# Study Guide: Binding the Strand Face of a DUF1934 Domain-Containing Protein

## The chemical problem

The target is a DUF1934 domain-containing protein from *Paenibacillus*. Its site is mostly β-strand, and it mixes greasy side chains (F11, V20, M24, L90, V128, L140), aromatic ones that can also hydrogen-bond (Y39, Y83, Y124) and acids (D16, E18, E41). A binder has to cover the grease without stranding charges or crowding the surface. Here the binder is a 73-residue helical minibinder.

The structures, and every effect on binding described here, come from a structure prediction model, not from a laboratory test.

Target sequence: MNHKQHVWIEFDSTQDNEKVSQQMAGEWYIKGKAFYITYEEQTEAGTIRHLLRYEPSELKVMRKGALESEQIYRMHERRQGYYDNRIVKLELQAYTHQLAIRDQYDQVVLGLPSKLPFSLIWEYDLFVGEQATGRFKLRLLLKEATK

Starting binder, the first baseline: MKMSLAEYLLSSDEAAEAFIDIRLGHKYMDPPPLSPEEMEELIEIVKEAIRRGFSILETVRKIFRFYEEAMRR

This is the structural model for those sequences.
């Protein structure tokens, strides 16, 4: 068994000054020079497993199972991604304006966070093909799940 | 893709639905599903917005407005 820690995840997204907030349970672990966040989504088409991999200067967000997708985020870069629901496959891109980790004192962490709680923050423009489709600022706050 | 995104979204319900799912999946980490009837209505909202000449960004705003109203029910 790996050293996965159960976490509560608080998710915020902001687009056009409209904020959405969600909470979910998940897992967090460090492996090598990265950390990983995992959680599962249940849909009518089956389970979607979500995996976020962060290393300094790069975030990769993946979905596997009933839906497959991947998006890479690197500060000030336009990086490739895709969406595949087994009927339609679309090329995506993201241009990242901000990618950061902040600790419980709201201070920037230059490497990996060593303990909970911490926030992962990224802000990007999303493209479907070459067409801009919106800008989002996302934040995950990971907290220890005490039960 | 050879055609514009707008042309692609008009080409099939499956294309429009995939686009809706992409946009919701980037705004919500775990979006509550729409009913089949709500998804059908939203697909038509998307296609009609494009037919009327709304930009992709304006169409995305219509997606979010519809979704948020549906979730308040």
């Amino acid at each position: 068994m790996n050293h996965k820690q159960h976490v509560w995840i608080e998710f915020d997204s902001t687009q056009d000054n409209e904020k959405v907030s969600q909470q979910m349970a998940g897992e967090w672990y460090i492996k090598g020079k990265a950390f990983y966040i995992t959680y599962e989504e249940q849909t009518e088409a089956g389970t979607i497993r979500h995996l976020l991999r962060y290393e300094p200067s790069e975030l990769k967000v993946m979905r596997k199972g009933a839906l497959e997708s991947e998006q890479i985020y690197r500060m000030h870069e336009r990086r490739q991604g895709y969406y595949d629901n087994r009927i339609v496959k679309l090329e995506l891109q993201a241009y990242t304006h901000q990618l950061a980790i902040r600790d419980q004192y709201d201070q920037v962490v230059l490497g990996l966070p060593s303990k909970l709680p911490f926030s992962l923050i990224w802000e990007y423009d999303l493209f479907v093909g070459e067409q801009a489709t919106g800008r989002f600022k996302l934040r995950l706050l990971l907290k220890e799940a005490t039960k | 893709m050879k055609m514009s995104l707008a042309e692609y979204l008009l080409s099939s319900d499956e294309a429009a639905e995939a686009f809706i799912d992409i946009r919701l999946g980037h705004k919500y980490m775990d979006p509550p599903p729409l009913s089949p009837e709500e998804m059908e209505e939203l697909i038509e909202i998307v296609k009609e917005a494009i037919r009327r000449g709304f930009s992709i960004l304006e169409t995305v705003r219509k997606i979010f407005r519809f979704y948020e109203e549906a979730m308040r029910r």

## The chain start and the outer helices

Q: M1 of the binder sits in the loop that opens the chain. Does M1Q leave binding intact?

A: No, it is predicted to impair binding badly, so the starting design remains the baseline. M1 only grazes the target's L90, and Q1 has no steady contact at all. Losing so slight a touch doesn't explain so large a drop, and the cause stays open.

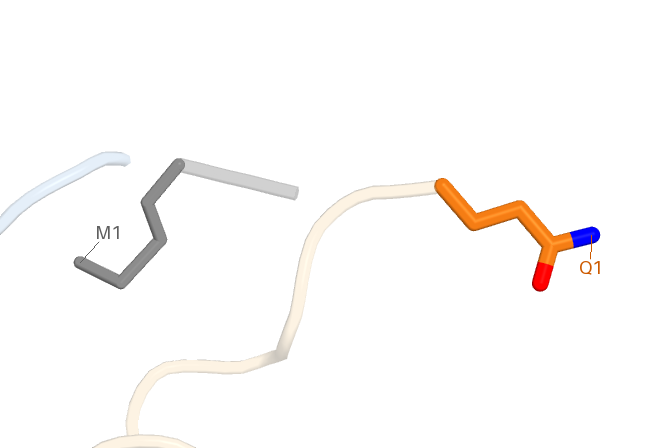
Close-up of M1Q, with the old side chain gray and the new one orange; target residues are blue in these views, but none is close enough to be drawn here. Dashes in these pictures mark polar contacts in a single prediction; the description keeps to bonds found in a majority of the models.

Q: E14 lies on helix 2. Is the E14F mutant an improvement over the baseline for binding the target?

A: No, it's a large step backward in the prediction, and the baseline stands. E14 rests against the target's I87, and F14 does the same. A greasy ring beside isoleucine looks reasonable on paper, and the contacts don't show why it fails.

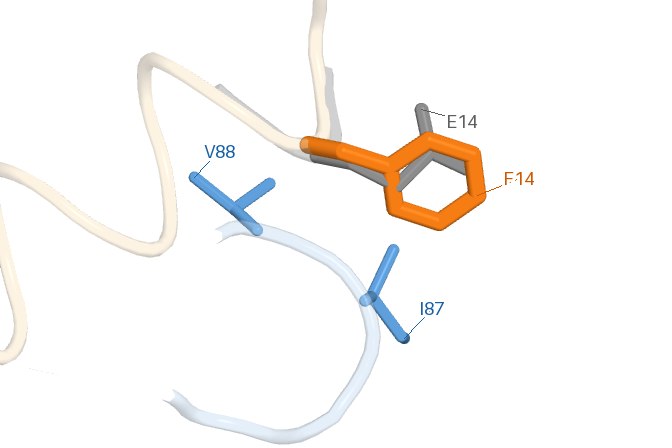
Close-up of E14F beside the target's I87 and V88.

Q: I56 is on helix 4. State how the I56F mutation alters the interaction between binder and target.

A: It leaves the predicted interaction about unaltered, and the baseline is kept. I56 packs against the target's Q131 and T133; F56 keeps Q131 but loses T133. Both side chains are hydrophobic, which may be why the swap costs little.

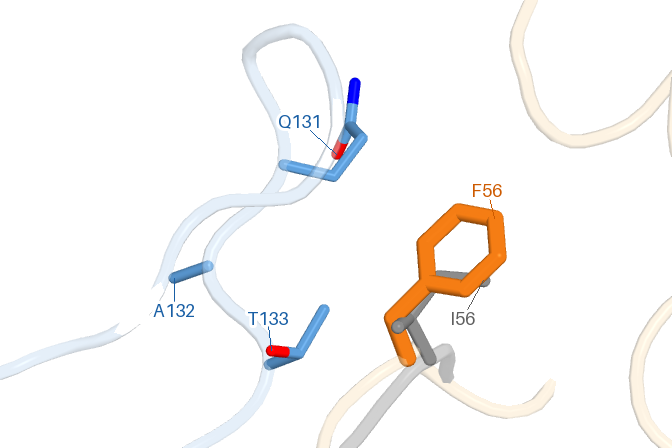
Close-up of I56F near the target's Q131, A132 and T133.

Q: A18 is a small residue on helix 2. If A18L is introduced, does binding go down?

A: Yes, it is predicted to drop sharply, so A18 stays in the baseline. A18 nestles against the target's Y83 and V88. L18 reaches more of the target, adding N85, K89 and L90, but elsewhere L5 loses Q131, F19 loses V128 and D21 loses its hydrogen bond to Y83. The larger side chain probably disturbs its neighbours' fit.

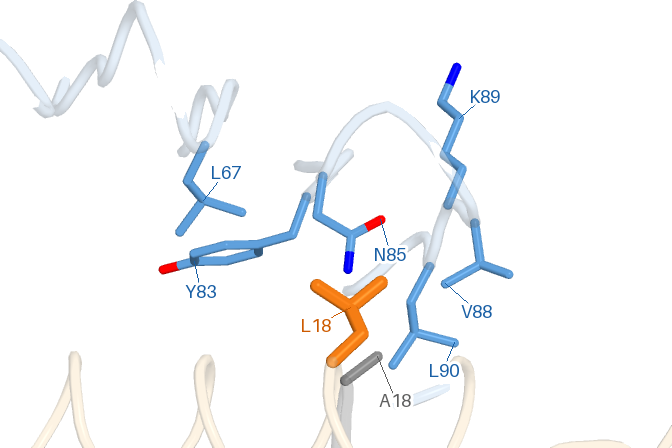
Close-up of A18L with the target's L67, Y83, N85, V88, K89 and L90.

## The loop and the helices beside it

Q: One mutant combines K27R at the end of helix 2, D30M in the loop after it and L57F on helix 4. Do the three together leave binding intact?

A: Yes, and they are predicted to improve it, so this mutant becomes the new baseline. K27 forms a salt bridge with the target's E18; R27 instead hydrogen-bonds to E18's backbone. D30 sits near E41, negative beside negative, while M30 packs on M24, Y39 and E41. F57 touches A132 and G134 as well as the T133 that L57 already met. Relief of the D30–E41 repulsion may contribute, but the mutations came together and none can be credited alone.

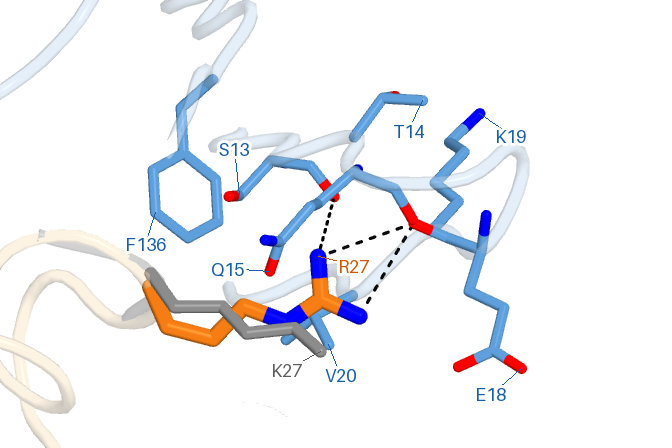
Close-up of K27R, one of the three mutations, with the target's S13, T14, Q15, E18, K19, V20 and F136.

Q: The next mutant carries R27L on helix 2 with F57T and R61H on helix 4. Is it an improvement over the baseline?

A: No, it's predicted to be about on par, and the baseline is unchanged. L27 gives up R27's hydrogen bond to E18 but still packs on V20 and F136. T57 has no steady contact, and H61 only grazes D16, where R61 makes a salt bridge. These losses look costly, yet the prediction hardly moves; the contacts don't say what compensates.

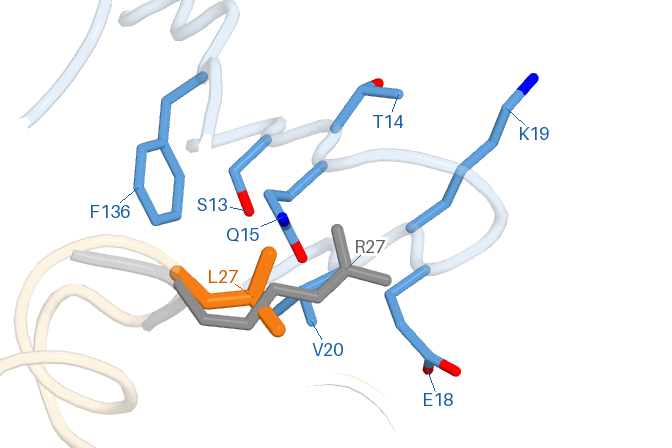
Close-up of R27L, one of the three mutations, with the target's S13, T14, Q15, E18, K19, V20 and F136.

Q: M29 is in the loop after helix 2. State how M29A alters the interaction.

A: It leaves the predicted interaction about unaltered, and M29 stays in the baseline. M29 packs on F11, M24, Y39 and L140 of the target, and its backbone hydrogen-bonds to Q22 and Y39. A29 keeps only F11 and the Q22 bond. The long side chain seems to matter less than its many contacts suggest.

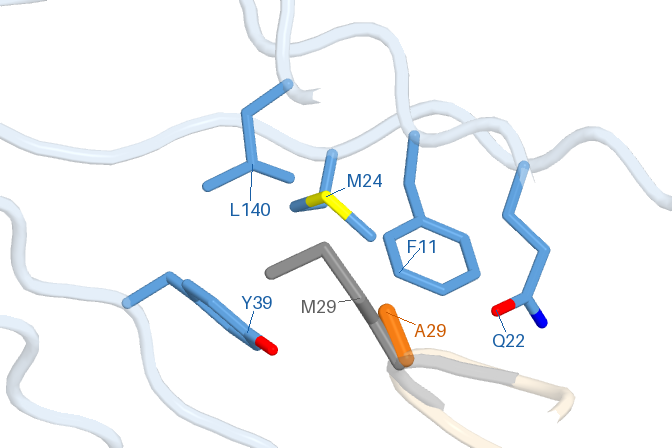
Close-up of M29A with the target's F11, Q22, M24, Y39 and L140.

Q: H26 is on helix 2, near the loop. If H26Y is introduced, does binding go down?

A: Yes, a large drop is predicted, and the baseline keeps H26. H26 hydrogen-bonds to the target's Y124 and packs on Y124 and L126. Y26 still packs on both and adds Q71 and L92, but the hydrogen bond is gone. That lost polar contact may be part of the cost.

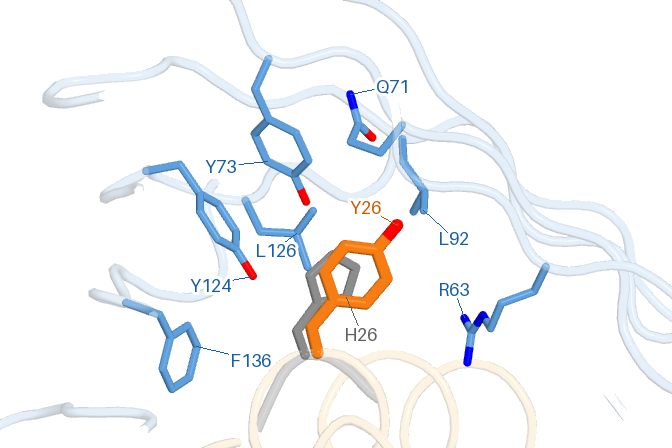
Close-up of H26Y with the target's R63, Q71, Y73, L92, Y124, L126 and F136.

## From helix 1 across to helix 4

Q: A further mutant joins Y8W on helix 1, E14I on helix 2 and F64L on helix 4. Does it leave binding intact?

A: Yes, essentially untouched in the prediction, and the baseline stays. W8 keeps Y8's packing on L90 and adds V88; I14 still meets I87; L64 only brushes Q15, losing F64's packing on F136. A18 also loses Y83 and V88. Gains and losses may cancel, but the mutant can't separate them.

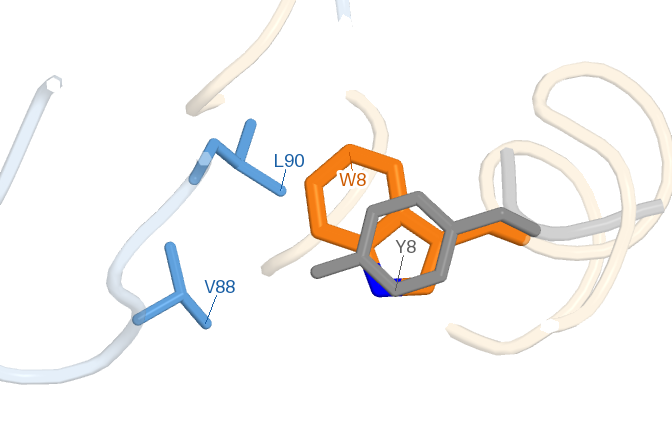
Close-up of Y8W, one of the three mutations, with the target's V88 and L90.

Q: Back in the loop, is the M29Y mutant an improvement over the baseline?

A: No, it's predicted to be a big step backward, so M29 is retained. Y29 still packs on F11, M24 and Y39 and hydrogen-bonds to Y39, but it loses L140 and the backbone bonds. Since A29 also gave up contacts at little cost, the bulky, rigid ring is a likelier problem than the losses themselves.

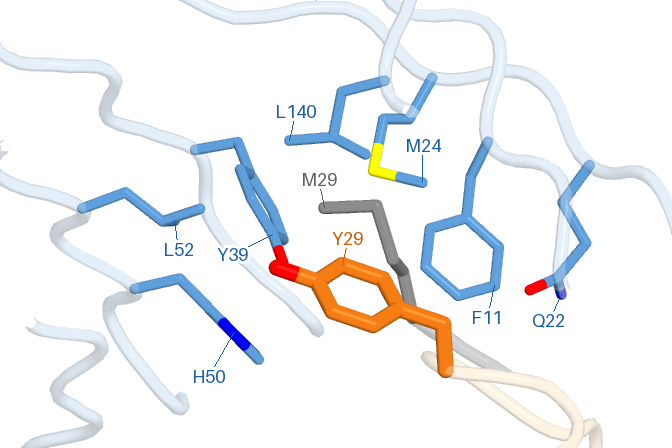
Close-up of M29Y with the target's F11, Q22, M24, Y39, H50, L52 and L140.

Q: State how A18R, on helix 2, alters the interaction.

A: The interaction is predicted to be greatly diminished, and A18 remains in the baseline. R18 keeps Y83 and V88 and adds N85, but finds no salt bridge. Charge can't be the whole story, because uncharged L18 fared badly too; both are much larger than alanine.

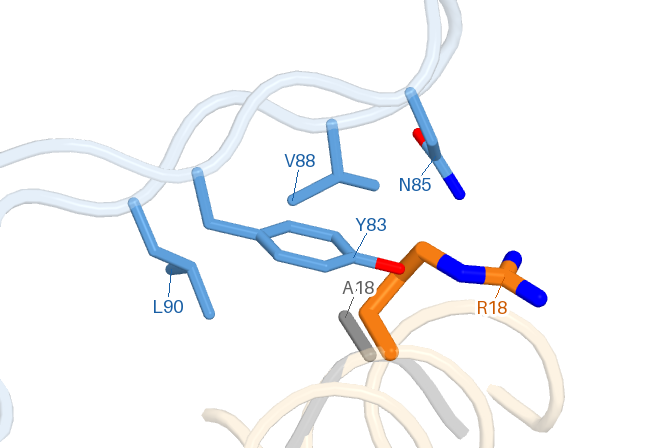
Close-up of A18R with the target's Y83, N85, V88 and L90.

Q: R23 is also on helix 2. If R23Q is introduced, does binding go down?

A: No, it is predicted to go up, and this mutant becomes the new baseline. R23 packs on the target's L126, T133 and F136 and hydrogen-bonds to T133. Q23 keeps the hydrogen bond and drops the packing. Glutamine may suit this spot because it stays polar without holding a charge against greasy residues.

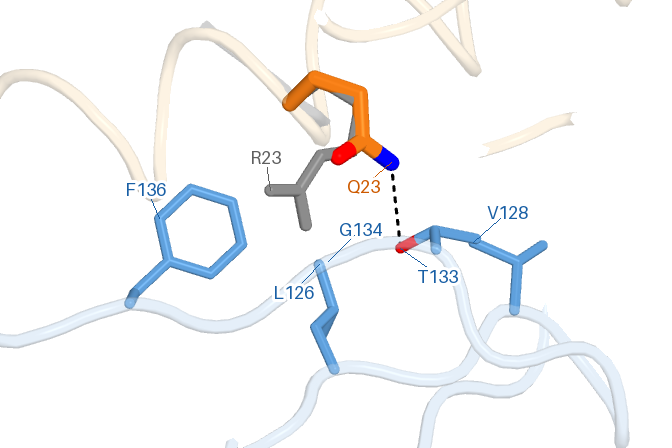
Close-up of R23Q with the target's L126, V128, T133, G134 and F136.

Q: F64 is on helix 4. Does F64Y leave binding intact?

A: Yes, about untouched in the prediction, and the baseline stands. F64 packs on Q15 and F136, while Y64 keeps only Q15. The ring is retained, and its added hydroxyl brings no new contact.

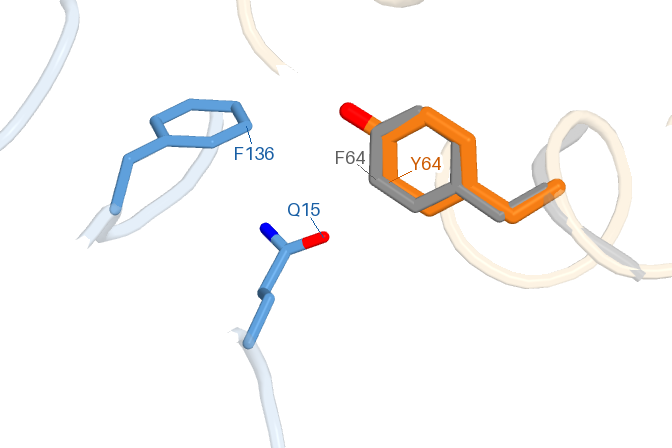
Close-up of F64Y with the target's Q15 and F136.

## Helix 2, helix 4 and the loop again

Q: Is the A18Q mutant an improvement over the baseline?

A: No, it's predicted to be about on par, so A18 stays. Q18 packs on Y83, N85 and L90 and hydrogen-bonds to the backbone of V88, while E14 loses I87 and D21 loses Y83. That new hydrogen bond, which neither L18 nor R18 makes, may offset the bulk.

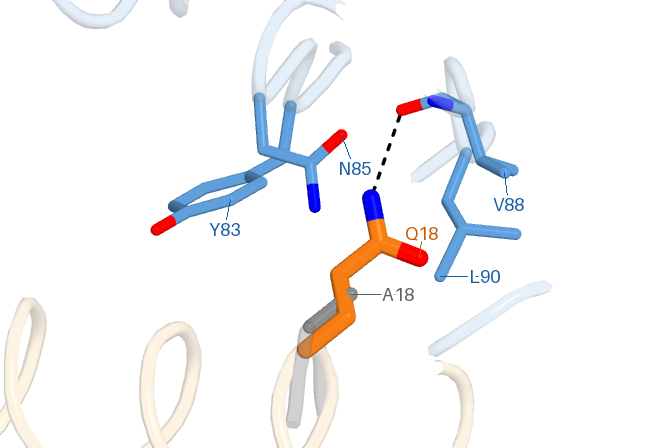
Close-up of A18Q with the target's Y83, N85, V88 and L90.

Q: State how Q23N on helix 2, combined with F57Y and F64N on helix 4, alters the interaction.

A: It leaves the predicted interaction about unaltered, and the baseline is kept. N23 trades its hydrogen bond to T133 for one to Q15; Y57 keeps A132, T133 and G134; N64 swaps packing for a hydrogen bond to Q15. R27 turns from hydrogen bonds with S13 and E18 to a salt bridge with E18. Polar contacts seem to be exchanged rather than lost.

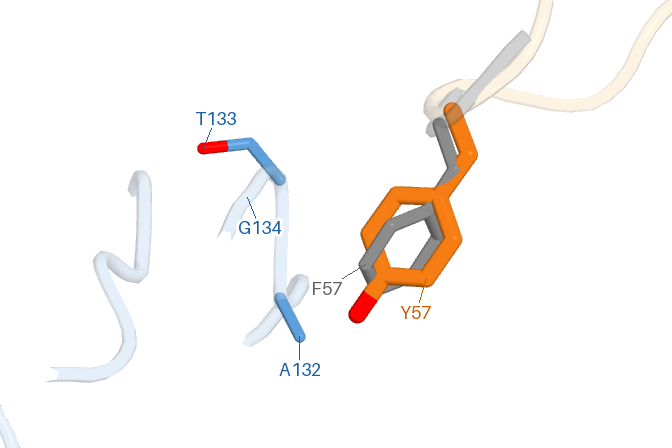
Close-up of F57Y, one of the three mutations, with the target's A132, T133 and G134.

Q: D21 is on helix 2. If D21F is introduced, does binding go down?

A: No, it is predicted to hold about steady, and D21 stays in the baseline. D21 hydrogen-bonds to Y83 and packs on it; F21 only packs. Contact between the two aromatic rings may make up for the lost hydrogen bond.

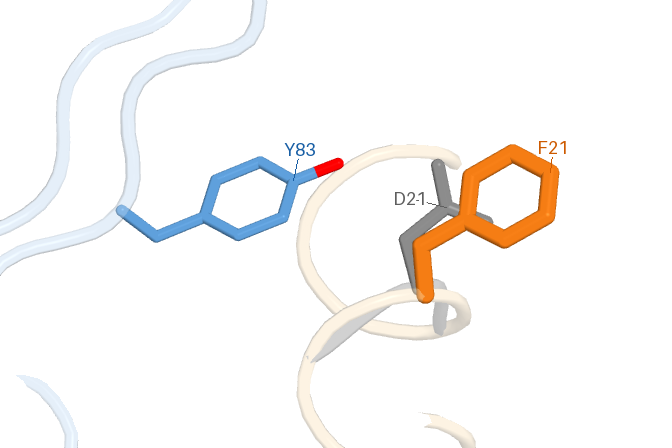
Close-up of D21F with the target's Y83.

Q: Does M29G, in the loop, leave binding intact?

A: Yes, about untouched in the prediction, and the baseline keeps M29. G29 merely grazes F11 and Q22, and Y28 loses its packing on Q22, though M30 gains contact there. As with A29, a small residue is tolerated.

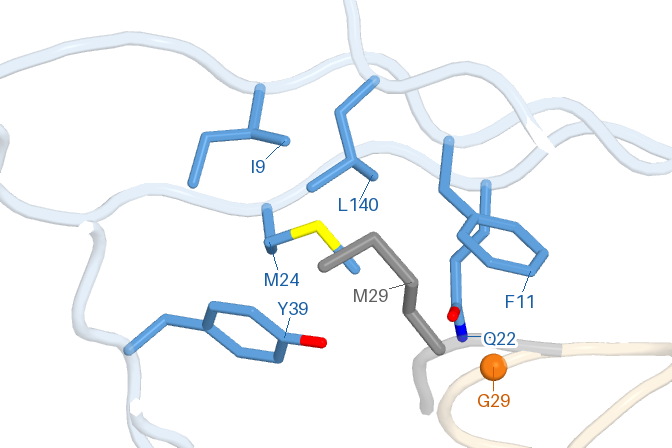
Close-up of M29G with the target's I9, F11, Q22, M24, Y39 and L140.

## The final complex

The best design is the last baseline: the start plus K27R, D30M, L57F and R23Q. It is predicted to bind far better than the start, with a confidently modelled interface.

Final binder: MKMSLAEYLLSSDEAAEAFIDIQLGHRYMMPPPLSPEEMEELIEIVKEAIRRGFSIFETVRKIFRFYEEAMRR

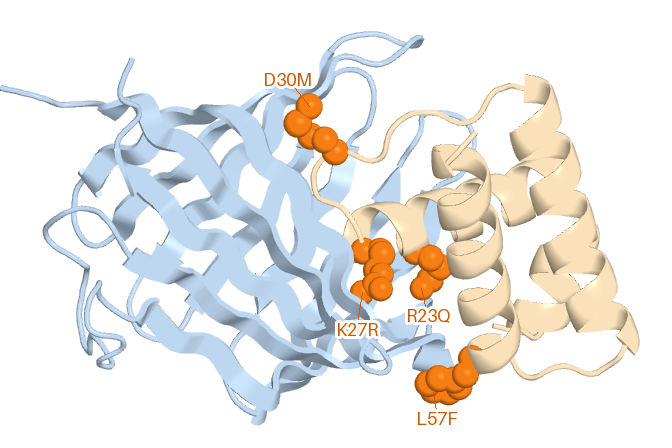
The whole final complex, with the target pale blue, the binder pale orange and the side chains that differ from the start shown as orange spheres.

## What this target wants from a binder

The predictions favor a small residue at 18, against Y83 and V88: leucine and arginine do badly there, though glutamine holds level. They favor histidine over tyrosine at 26, beside Y124, and an uncharged polar glutamine at 23, beside T133.

In the loop, position 29 accepts methionine, alanine or glycine, but not tyrosine. Methionine at 30, arginine at 27 and phenylalanine at 57 arrived together, so their shares of the gain are unknown. Avoiding an acid near E41 is sensible chemistry, but it was not tested alone.

Positions 21, 56 and 64 look forgiving. At 14, phenylalanine is best avoided, while isoleucine was tolerated in combination. M1 is best left alone, though the contacts don't say why. More contact is no guarantee: L18 and Y26 both reach more of the target and are still predicted to bind far worse.